Designing a minibinder against Holliday junction resolvase

The binder covered a surface of Holliday junction resolvase made up of an exposed strand, the loops around it and parts of two helices. The patch offered aromatic and aliphatic side chains, several charges and accessible backbone. Nothing was measured in the laboratory: all structures and outcomes here came from computational prediction.

Target sequence: MNKQKGTTFERECANFLTDNTSFWVERRALAGTLDKGDLIGVPNTVLECKNHKQLNIAGWVDEAEAEARNAGAHWFAALVKRRNKNVREAYAVMPLWLYAELLEELHG

Starting binder, 70 residues: GIKIEVNVVNPLTVEEAEKILEKLLELVKKYPDAKVLIQIMVKGYLFSAGYKKEVEEGIEELLEEVRKLQ

Backbone model:
Amino acid sequence: MNKQKGTTFERECANFLTDNTSFWVERRALAGTLDKGDLIGVPNTVLECKNHKQLNIAGWVDEAEAEARNAGAHWFAALVKRRNKNVREAYAVMPLWLYAELLEELHG
Amino acid sequence: GIKIEVNVVNPLTVEEAEKILEKLLELVKKYPDAKVLIQIMVKGYLFSAGYKKEVEEGIEELLEEVRKLQ
């Protein structure tokens, strides 16, 4: 039942995103909204926070995509903790096709 | 400053969501330093957004997105 490690990284991600974007980002507070990502506050986006010893990038990204579909959100990423690194160094992992859409939004 | 959270667990109709967002917009106009965090579900779509800058503009954008579901 100990959720402290996952909860800590989620909180760090939420705080980092709040401090470094125009959004107010929080951990999902209620269990009533299931399987729709770990963080709330970024429009049209599902973010899954992963802090595990063994990497499962493909599984985590697939999970984030499925949860985005459940939520009707277009954007998604797995936020992956790096050992002994500040949360700012965490990876935001998305499929290449979604990244291509991001590039088009930024530069197209 | 004032923090306003709107988290509605049950799905809303478009009309219900509009009323909530319109009331929220009225409220933030009275409290210009307020920041808001919104989580609502409308017709199976989750509208989750947190605004700490340009809050009125953010709520207006969200309202437009909800209206597209009609």
């Amino acid at each position: 039942m100990n959720k402290q490690k996952g909860t800590t990284f989620e909180r760090e991600c939420a705080n980092f995103l709040t401090d470094n974007t125009s959004f107010w980002v929080e951990r999902r507070a209620l269990a009533g909204t299931l399987d729709k990502g770990d963080l709330i506050g970024v429009p049209n986006t599902v973010l899954e926070c992963k802090n595990h010893k063994q990497l499962n990038i493909a599984g985590w990204v697939d999970e984030a995509e499925a949860e985005a579909r459940n939520a009707g959100a277009h954007w998604f990423a797995a936020l992956v903790k790096r050992r002994n690194k500040n949360v700012r160094e965490a990876y935001a992992v998305m499929p290449l096709w979604l990244y291509a859409e991001l590039l088009e939004e930024l530069h197209g | 400053g004032i923090k306003i959270e709107v988290n509605v667990v049950n799905p809303l109709t478009v009309e219900e969501a509009e009323k909530i967002l319109e009331k929220l917009l009225e409220l933030v106009k009275k409290y210009p330093d307020a920041k808001v965090l919104i989580q609502i579900m409308v017709k199976g779509y989750l509208f989750s957004a947190g605004y700490k800058k340009e809050v009125e503009e953010g709520i207006e954008e969200l309202l437009e997105e909800v209206r597209k579901l009609q």

The binder met the target mainly through its sheet. Its third strand made backbone hydrogen bonds with the target's Trp24, Gly41 and Ala71, its second lay over the target's Trp24, Glu26 and Ile40, and a loop reached the target's Thr18 and Thr21 to Phe23. Each step altered the incumbent, the best design so far, and was compared with it.

The first step was N7R/K52F. The binder's Asn7, in the first strand, only grazed the target's Leu30. Its loop residue Lys52 hydrogen-bonded to the backbone of the target's Thr18, Thr21 and Ser22 and rested against Phe23. The variant scored far below the incumbent and could not be placed on the target with confidence. Phenylalanine cannot replace lysine's side-chain hydrogen bonds, a plausible cause, although Arg7 may have contributed.

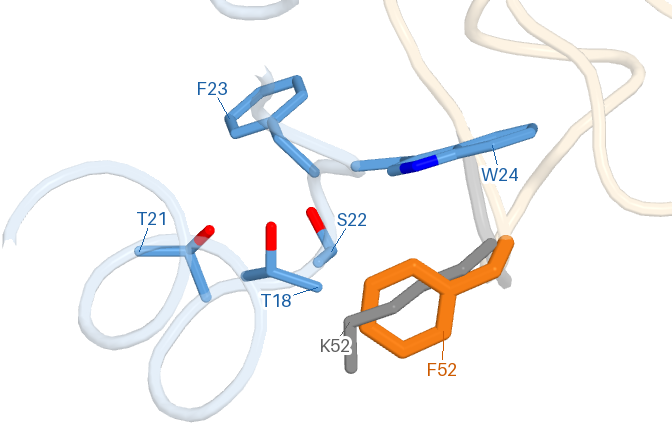
K52F beside the target's Thr18 and Thr21 to Trp24, with the old side chain gray, the new one orange and target residues blue. Throughout, dashed lines are the polar contacts of just the one model drawn; the text goes by what most predictions agree on, which may be fewer bonds.

Next came S48V, in the binder's third strand, where serine hydrogen-bonded to the backbone of the target's Gly41. Predicted affinity was far lower, and no reliable binding mode emerged. Valine has no hydroxyl, so it probably left a polar backbone group covered but without a partner.

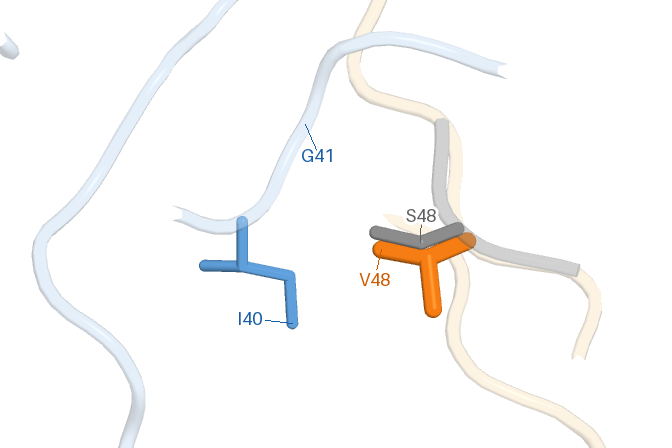
S48V with the target's Ile40 and Gly41.

K52E then changed only the lysine that bonded to the backbone of the target's Thr18, Thr21 and Ser22. This was computed to be strongly unfavorable, and the model found no convincing arrangement for the complex. Backbone carbonyls near the end of a helix suit a positively charged hydrogen-bond donor. Neither glutamate nor the earlier phenylalanine could fill that role, which would account for both results.

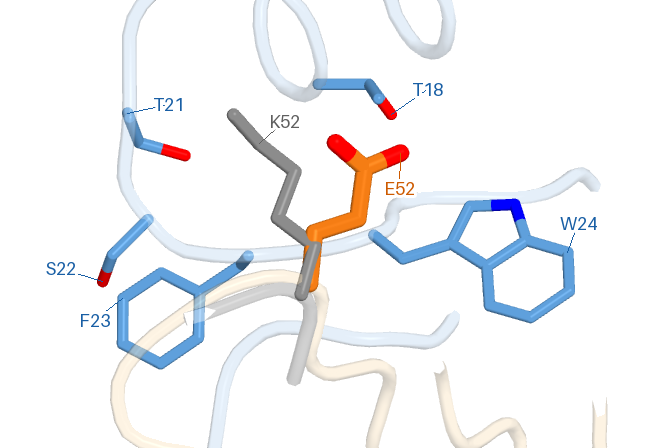
K52E near the target's Thr18, Thr21, Ser22, Phe23 and Trp24.

E5L replaced a glutamate in the binder's first strand that had no consistent contact with the target. The variant scored about level with the incumbent and was not kept. Leucine found no lasting partner either, so the extra hydrophobic surface apparently went unused.

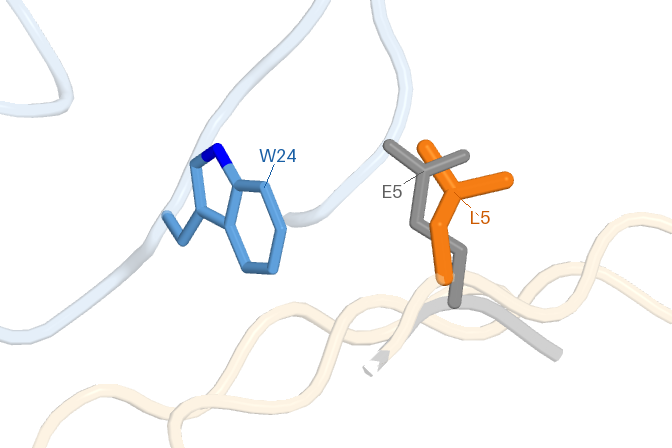
E5L and the target's Trp24.

V28R lay in the binder's first helix, where valine was clear of the target. Predicted affinity was essentially unchanged, and the incumbent stayed. Arginine also remained out of contact, presumably too far from the interface for its charge to matter.

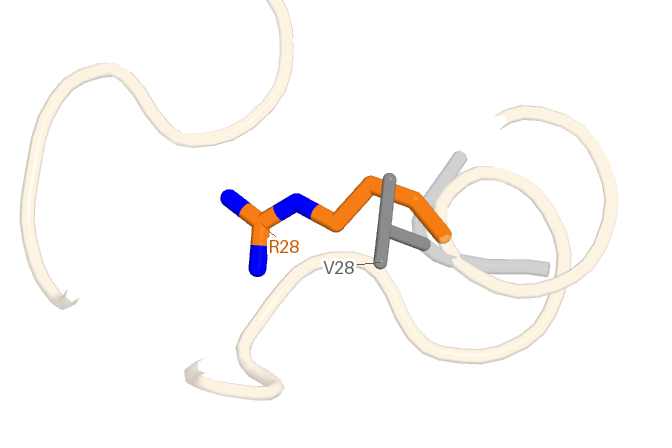
V28R, with no target residue near enough to be drawn.

The following step was Y31H/L46E. The binder's Tyr31 sat in a loop without regular target contact, while Leu46, in the third strand, leaned on the target's Lys36 and Ala71 and shared a backbone hydrogen bond with Ala71. The pair scored far above the incumbent and took its place. Glu46 retained those contacts and added a salt bridge to the target's Arg28, which lost its hydrogen bond to the binder's Gln39. His31 stayed off the target. An acid placed among basic side chains was the likeliest source of the gain, though the two changes were never separated.

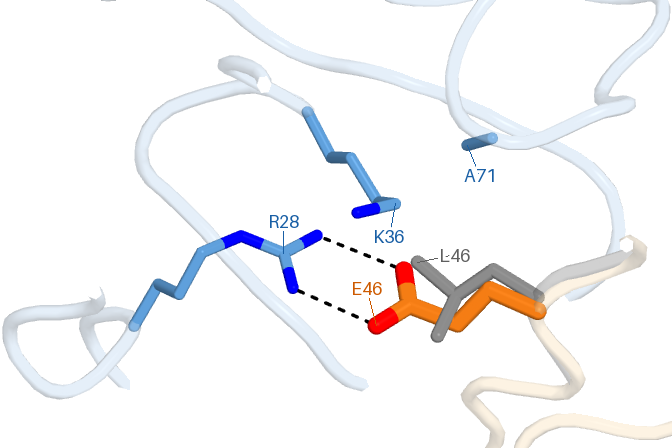
L46E among the target's Arg28, Lys36 and Ala71.

K53L altered a binder loop residue that rested on the target's Ser22. Predicted affinity was higher, and this variant became the incumbent, with His31 and Glu46 retained. Leucine touched the same serine, while a contact between the binder's Glu5 and the target's Trp24 dropped away. The contacts did not explain the improvement.

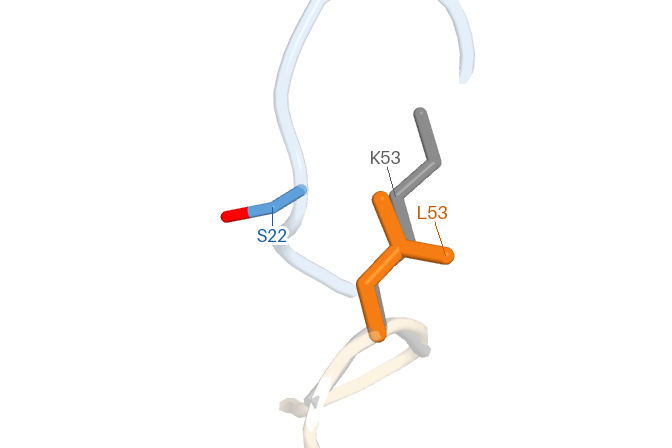
K53L next to the target's Ser22.

With L37F, the change fell on a leucine in the binder's second strand that nestled against the target's Trp24, Glu26 and Ile40. It was computed to be highly unfavorable. Phenylalanine kept those neighbors and reached the target's Gly41, but the binder's Ser48 lost its hydrogen bond to that glycine. The binder's Asn7 and Val9 also left the target's Leu30, and its Glu5 came close to the like-charged Glu26. The ring seemed too bulky, shifting the interface around it.

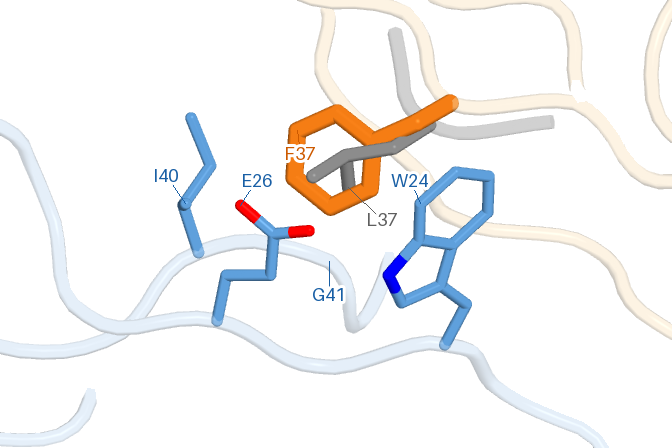
L37F with the target's Trp24, Glu26, Ile40 and Gly41.

K3W exchanged a lysine in the binder's first strand that lay against the target's Trp24. The result scored much the same as the incumbent, which was retained. Trp3 touched Trp24 too, but the binder's Lys35 no longer did, so one contact may simply have been traded for another.

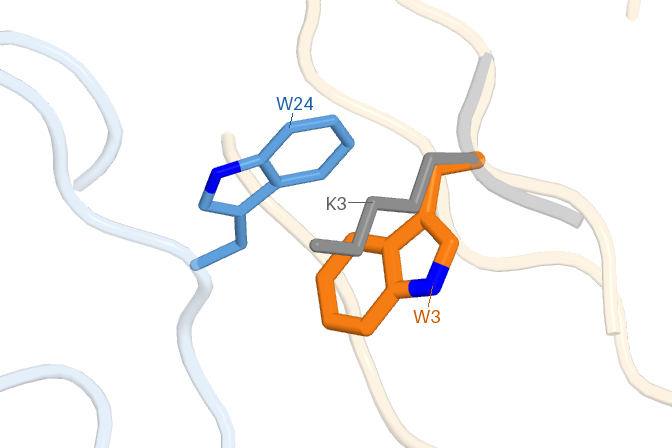
K3W alongside the target's Trp24.

In E5Q/E46D, the binder's Glu5 had no stable partner, whereas Glu46 paired with the target's Arg28 and touched Lys36 and Ala71. Predicted affinity came out much lower. Asp46 kept the salt bridge and the Ala71 contacts but lost Lys36. Gln5 settled on the target's Trp24 and the binder's Leu53 gained a backbone bond to Ser22, while the Ser48 bond to the target's Gly41 and the Val9 contact with its Leu30 disappeared. The shorter acid may have pulled the sheet out of position to reach Arg28, but Gln5 could not be ruled out.

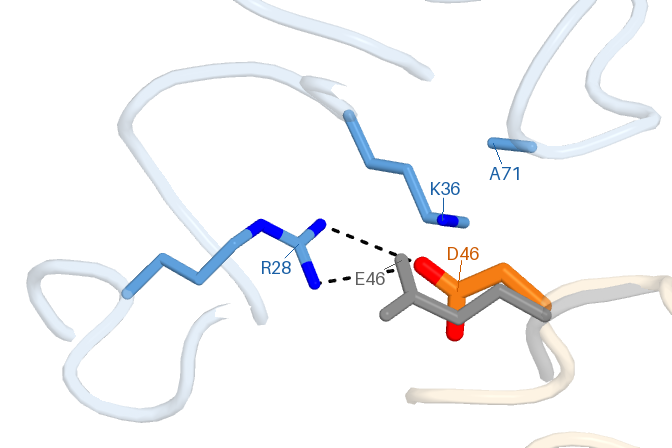
E46D with the target's Arg28, Lys36 and Ala71.

K35R/Y51H changed the binder's second-strand Lys35, which touched the target's Trp24, and its third-strand Tyr51, which lay on the target's Phe23 and Pro43. This variant scored far below the incumbent. Arg35 still met Trp24, while His51 contacted only Phe23. A smaller, more polar ring may have covered this hydrophobic patch less well, although neither change was tried alone.

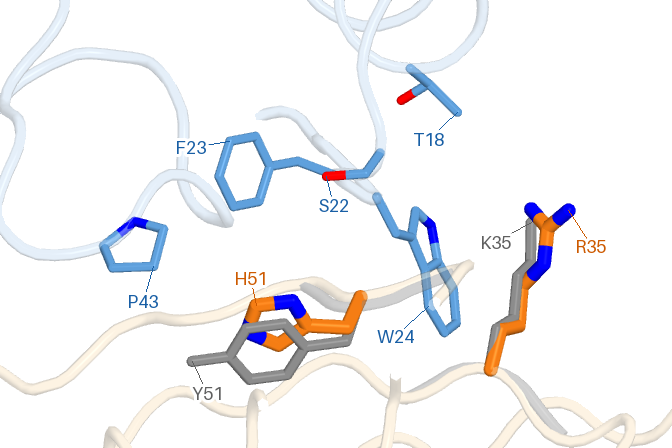
Y51H and K35R, with target residues including Phe23, Trp24 and Pro43.

Then came I4K/S48T. The binder's Ile4, in the first strand, barely reached the target's Trp24, and Ser48 held its hydrogen bond to the target's Gly41 backbone. The combination was computed to be favorable and was carried forward as the incumbent. Thr48 preserved the bond, and Lys4 remained marginal. The binder's Asn7 lost its packing on the target's Leu30, as did Lys52 on Thr18. Threonine suits a strand, as valine does, while keeping the hydroxyl that valine lacks. That may have helped, but the contacts showed no gain and the credit could not be assigned.

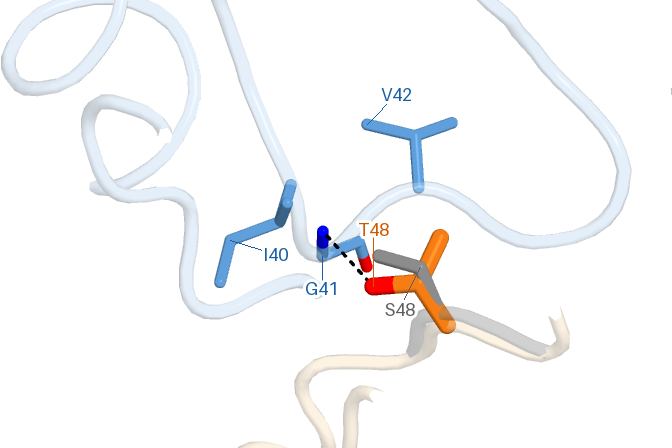
S48T by the target's Ile40, Gly41 and Val42.

V9L/L37Y involved the binder's loop residue Val9, which touched the target's Leu30, and Leu37, seated on the target's Trp24, Glu26 and Ile40. Predicted affinity was far lower, with no dependable docked structure. Tyrosine probably crowded the site as phenylalanine had, though the larger Leu9 might have added to the problem.

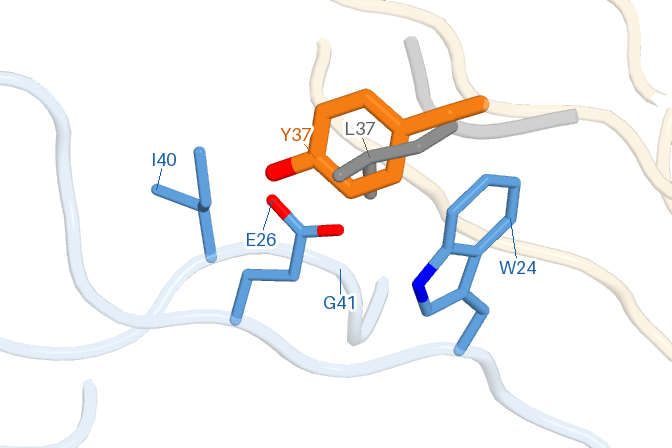
L37Y amid the target's Trp24, Glu26, Ile40 and Gly41.

L37Q/T48K replaced the same binder leucine on the target's Trp24, Glu26 and Ile40, along with the threonine bonded to the target's Gly41. The design scored far below the incumbent, and its placement was uncertain. Either change could have been responsible: glutamine brought a polar group to a largely hydrophobic contact, and lysine put a long, charged chain where a small hydroxyl had fitted.

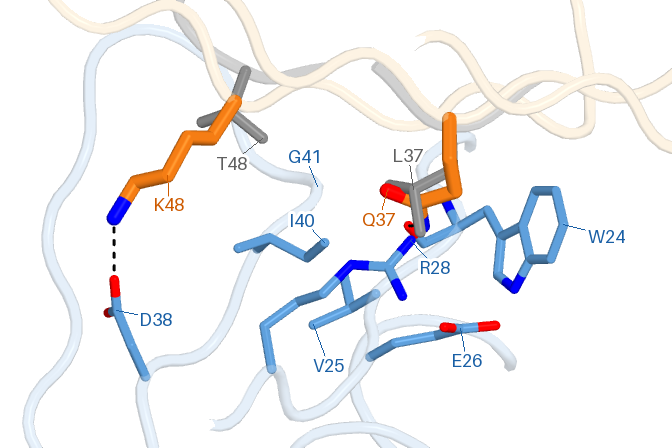
T48K and L37Q, with target residues including Trp24, Glu26, Ile40 and Gly41.

T48S/G50V lay wholly in the binder's third strand. Thr48 bonded to the target's Gly41, and Gly50 made backbone hydrogen bonds with the target's Trp24 and Gly41. The pair was computed to be very unfavorable and yielded no trustworthy complex. Since serine had served at position 48 in earlier incumbents, Val50 was the stronger suspect. The close approach of the backbones probably left no room for its side chain.

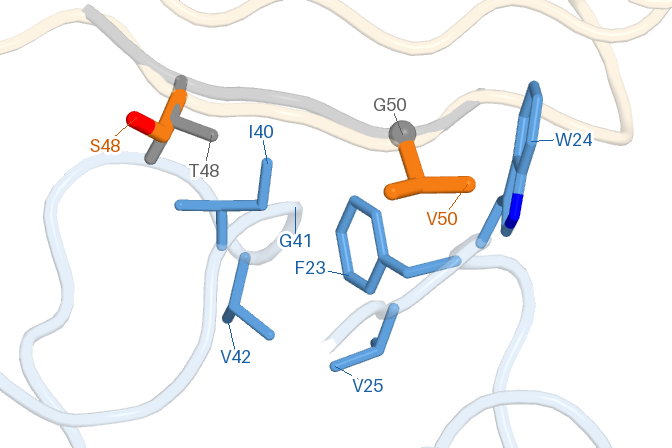
G50V and T48S, overlaid on the earlier design's pose, with target residues including Phe23, Trp24, Ile40 and Gly41.

V36K/Y45F changed the binder's second-strand Val36, which only brushed the target's Trp24, and its third-strand Tyr45, which rested on the target's Gly72. Predicted affinity fell far below the incumbent's, and the binder had no well-defined position. These modest contacts offered little explanation. If Val36 faced the binder's core, lysine could have disturbed the fold, but loss of the tyrosine hydroxyl remained a possible cause.

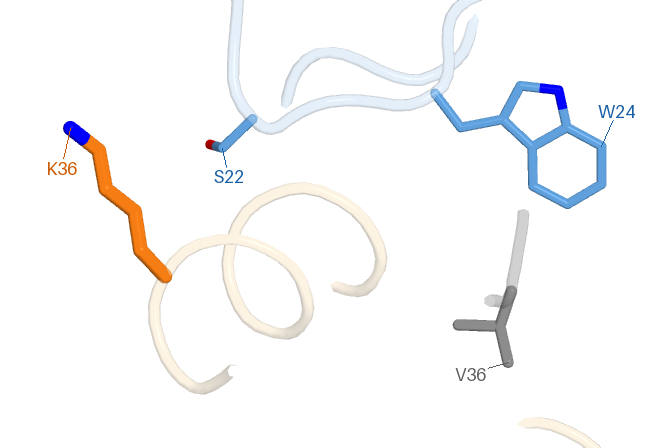
V36K, superimposed on the earlier design's pose, near the target's Ser22 and Trp24.

Q39V altered a glutamine in the binder's second strand that by now hydrogen-bonded to the backbone of the target's Leu30 and touched its Ile40. The variant scored far lower than the incumbent. Valine kept the Ile40 contact without the hydrogen bond, and the binder's Lys52 regained its packing on the target's Thr18. The position apparently needed glutamine's reach and polar tip as well as its packing.

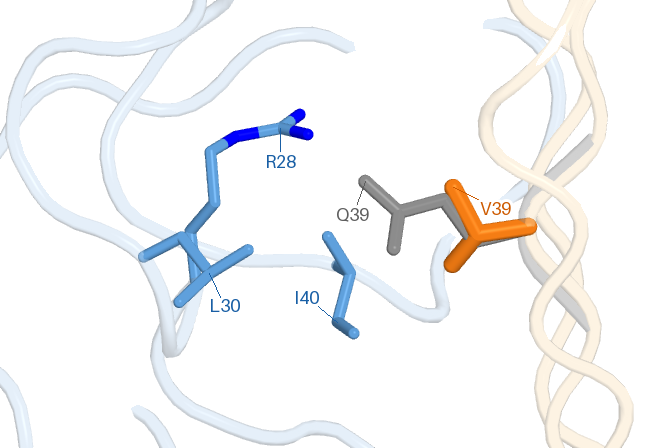
Q39V with the target's Arg28, Leu30 and Ile40.

In E5K/E46Q, the binder's Glu5 just skimmed the target's Trp24, and Glu46 held the salt bridge to the target's Arg28 along with its Lys36 and Ala71 contacts. Predicted affinity was lower, though less drastically. Lys5 lay on Trp24 and formed a salt bridge with the target's Glu26. Gln46 kept the Lys36 and Ala71 contacts but offered Arg28 only a hydrogen bond. Losing the charge at position 46 may have cost more than the new pair supplied, although the effects were not isolated.

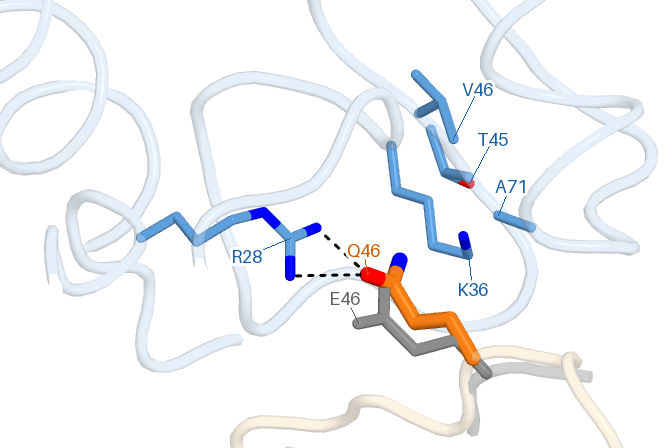
E46Q with target residues including Arg28, Lys36 and Ala71.

The best design overall was therefore the one reached with I4K/S48T, carrying I4K/Y31H/L46E/S48T/K53L relative to the start. It scored far above the starting binder, and its interface was predicted with confidence.

Final binder: GIKKEVNVVNPLTVEEAEKILEKLLELVKKHPDAKVLIQIMVKGYEFTAGYKLEVEEGIEELLEEVRKLQ

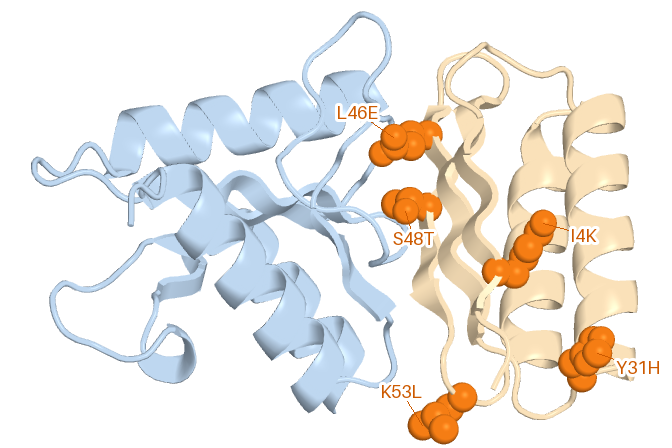
The whole final complex, with the target pale blue, the binder pale orange and side chains that differ from the start as orange spheres.

The predictions favored a binder whose sheet lay close against the target's backbone. That meant glycine at binder position 50, bonding to the target's Trp24 and Gly41, and a small hydroxyl side chain at 48 for Gly41, with threonine in the best design. They favored lysine at 52 for the backbone of the target's Thr18 and Thr21, and glutamine at 39 for that of Leu30. At 46, a full-length glutamate was preferred, pairing with the target's Arg28 while touching Lys36 and Ala71. Hydrophobic contact came from leucine at 37, on the target's Trp24, Glu26 and Ile40, and tyrosine at 51, on its Phe23. Leucine was also favored over lysine at 53, for reasons that remained unclear.

The predictions argued against aromatic bulk at binder position 37, valine at 39 or 48, and an acid at 52. Less certainly, because the changes came in pairs, they disfavored a side chain at 50 and a shorter or neutral residue at 46. Single changes at 3, 5 and 28 made little difference, so the priority for this target was to preserve the backbone hydrogen bonds and the close fit around them.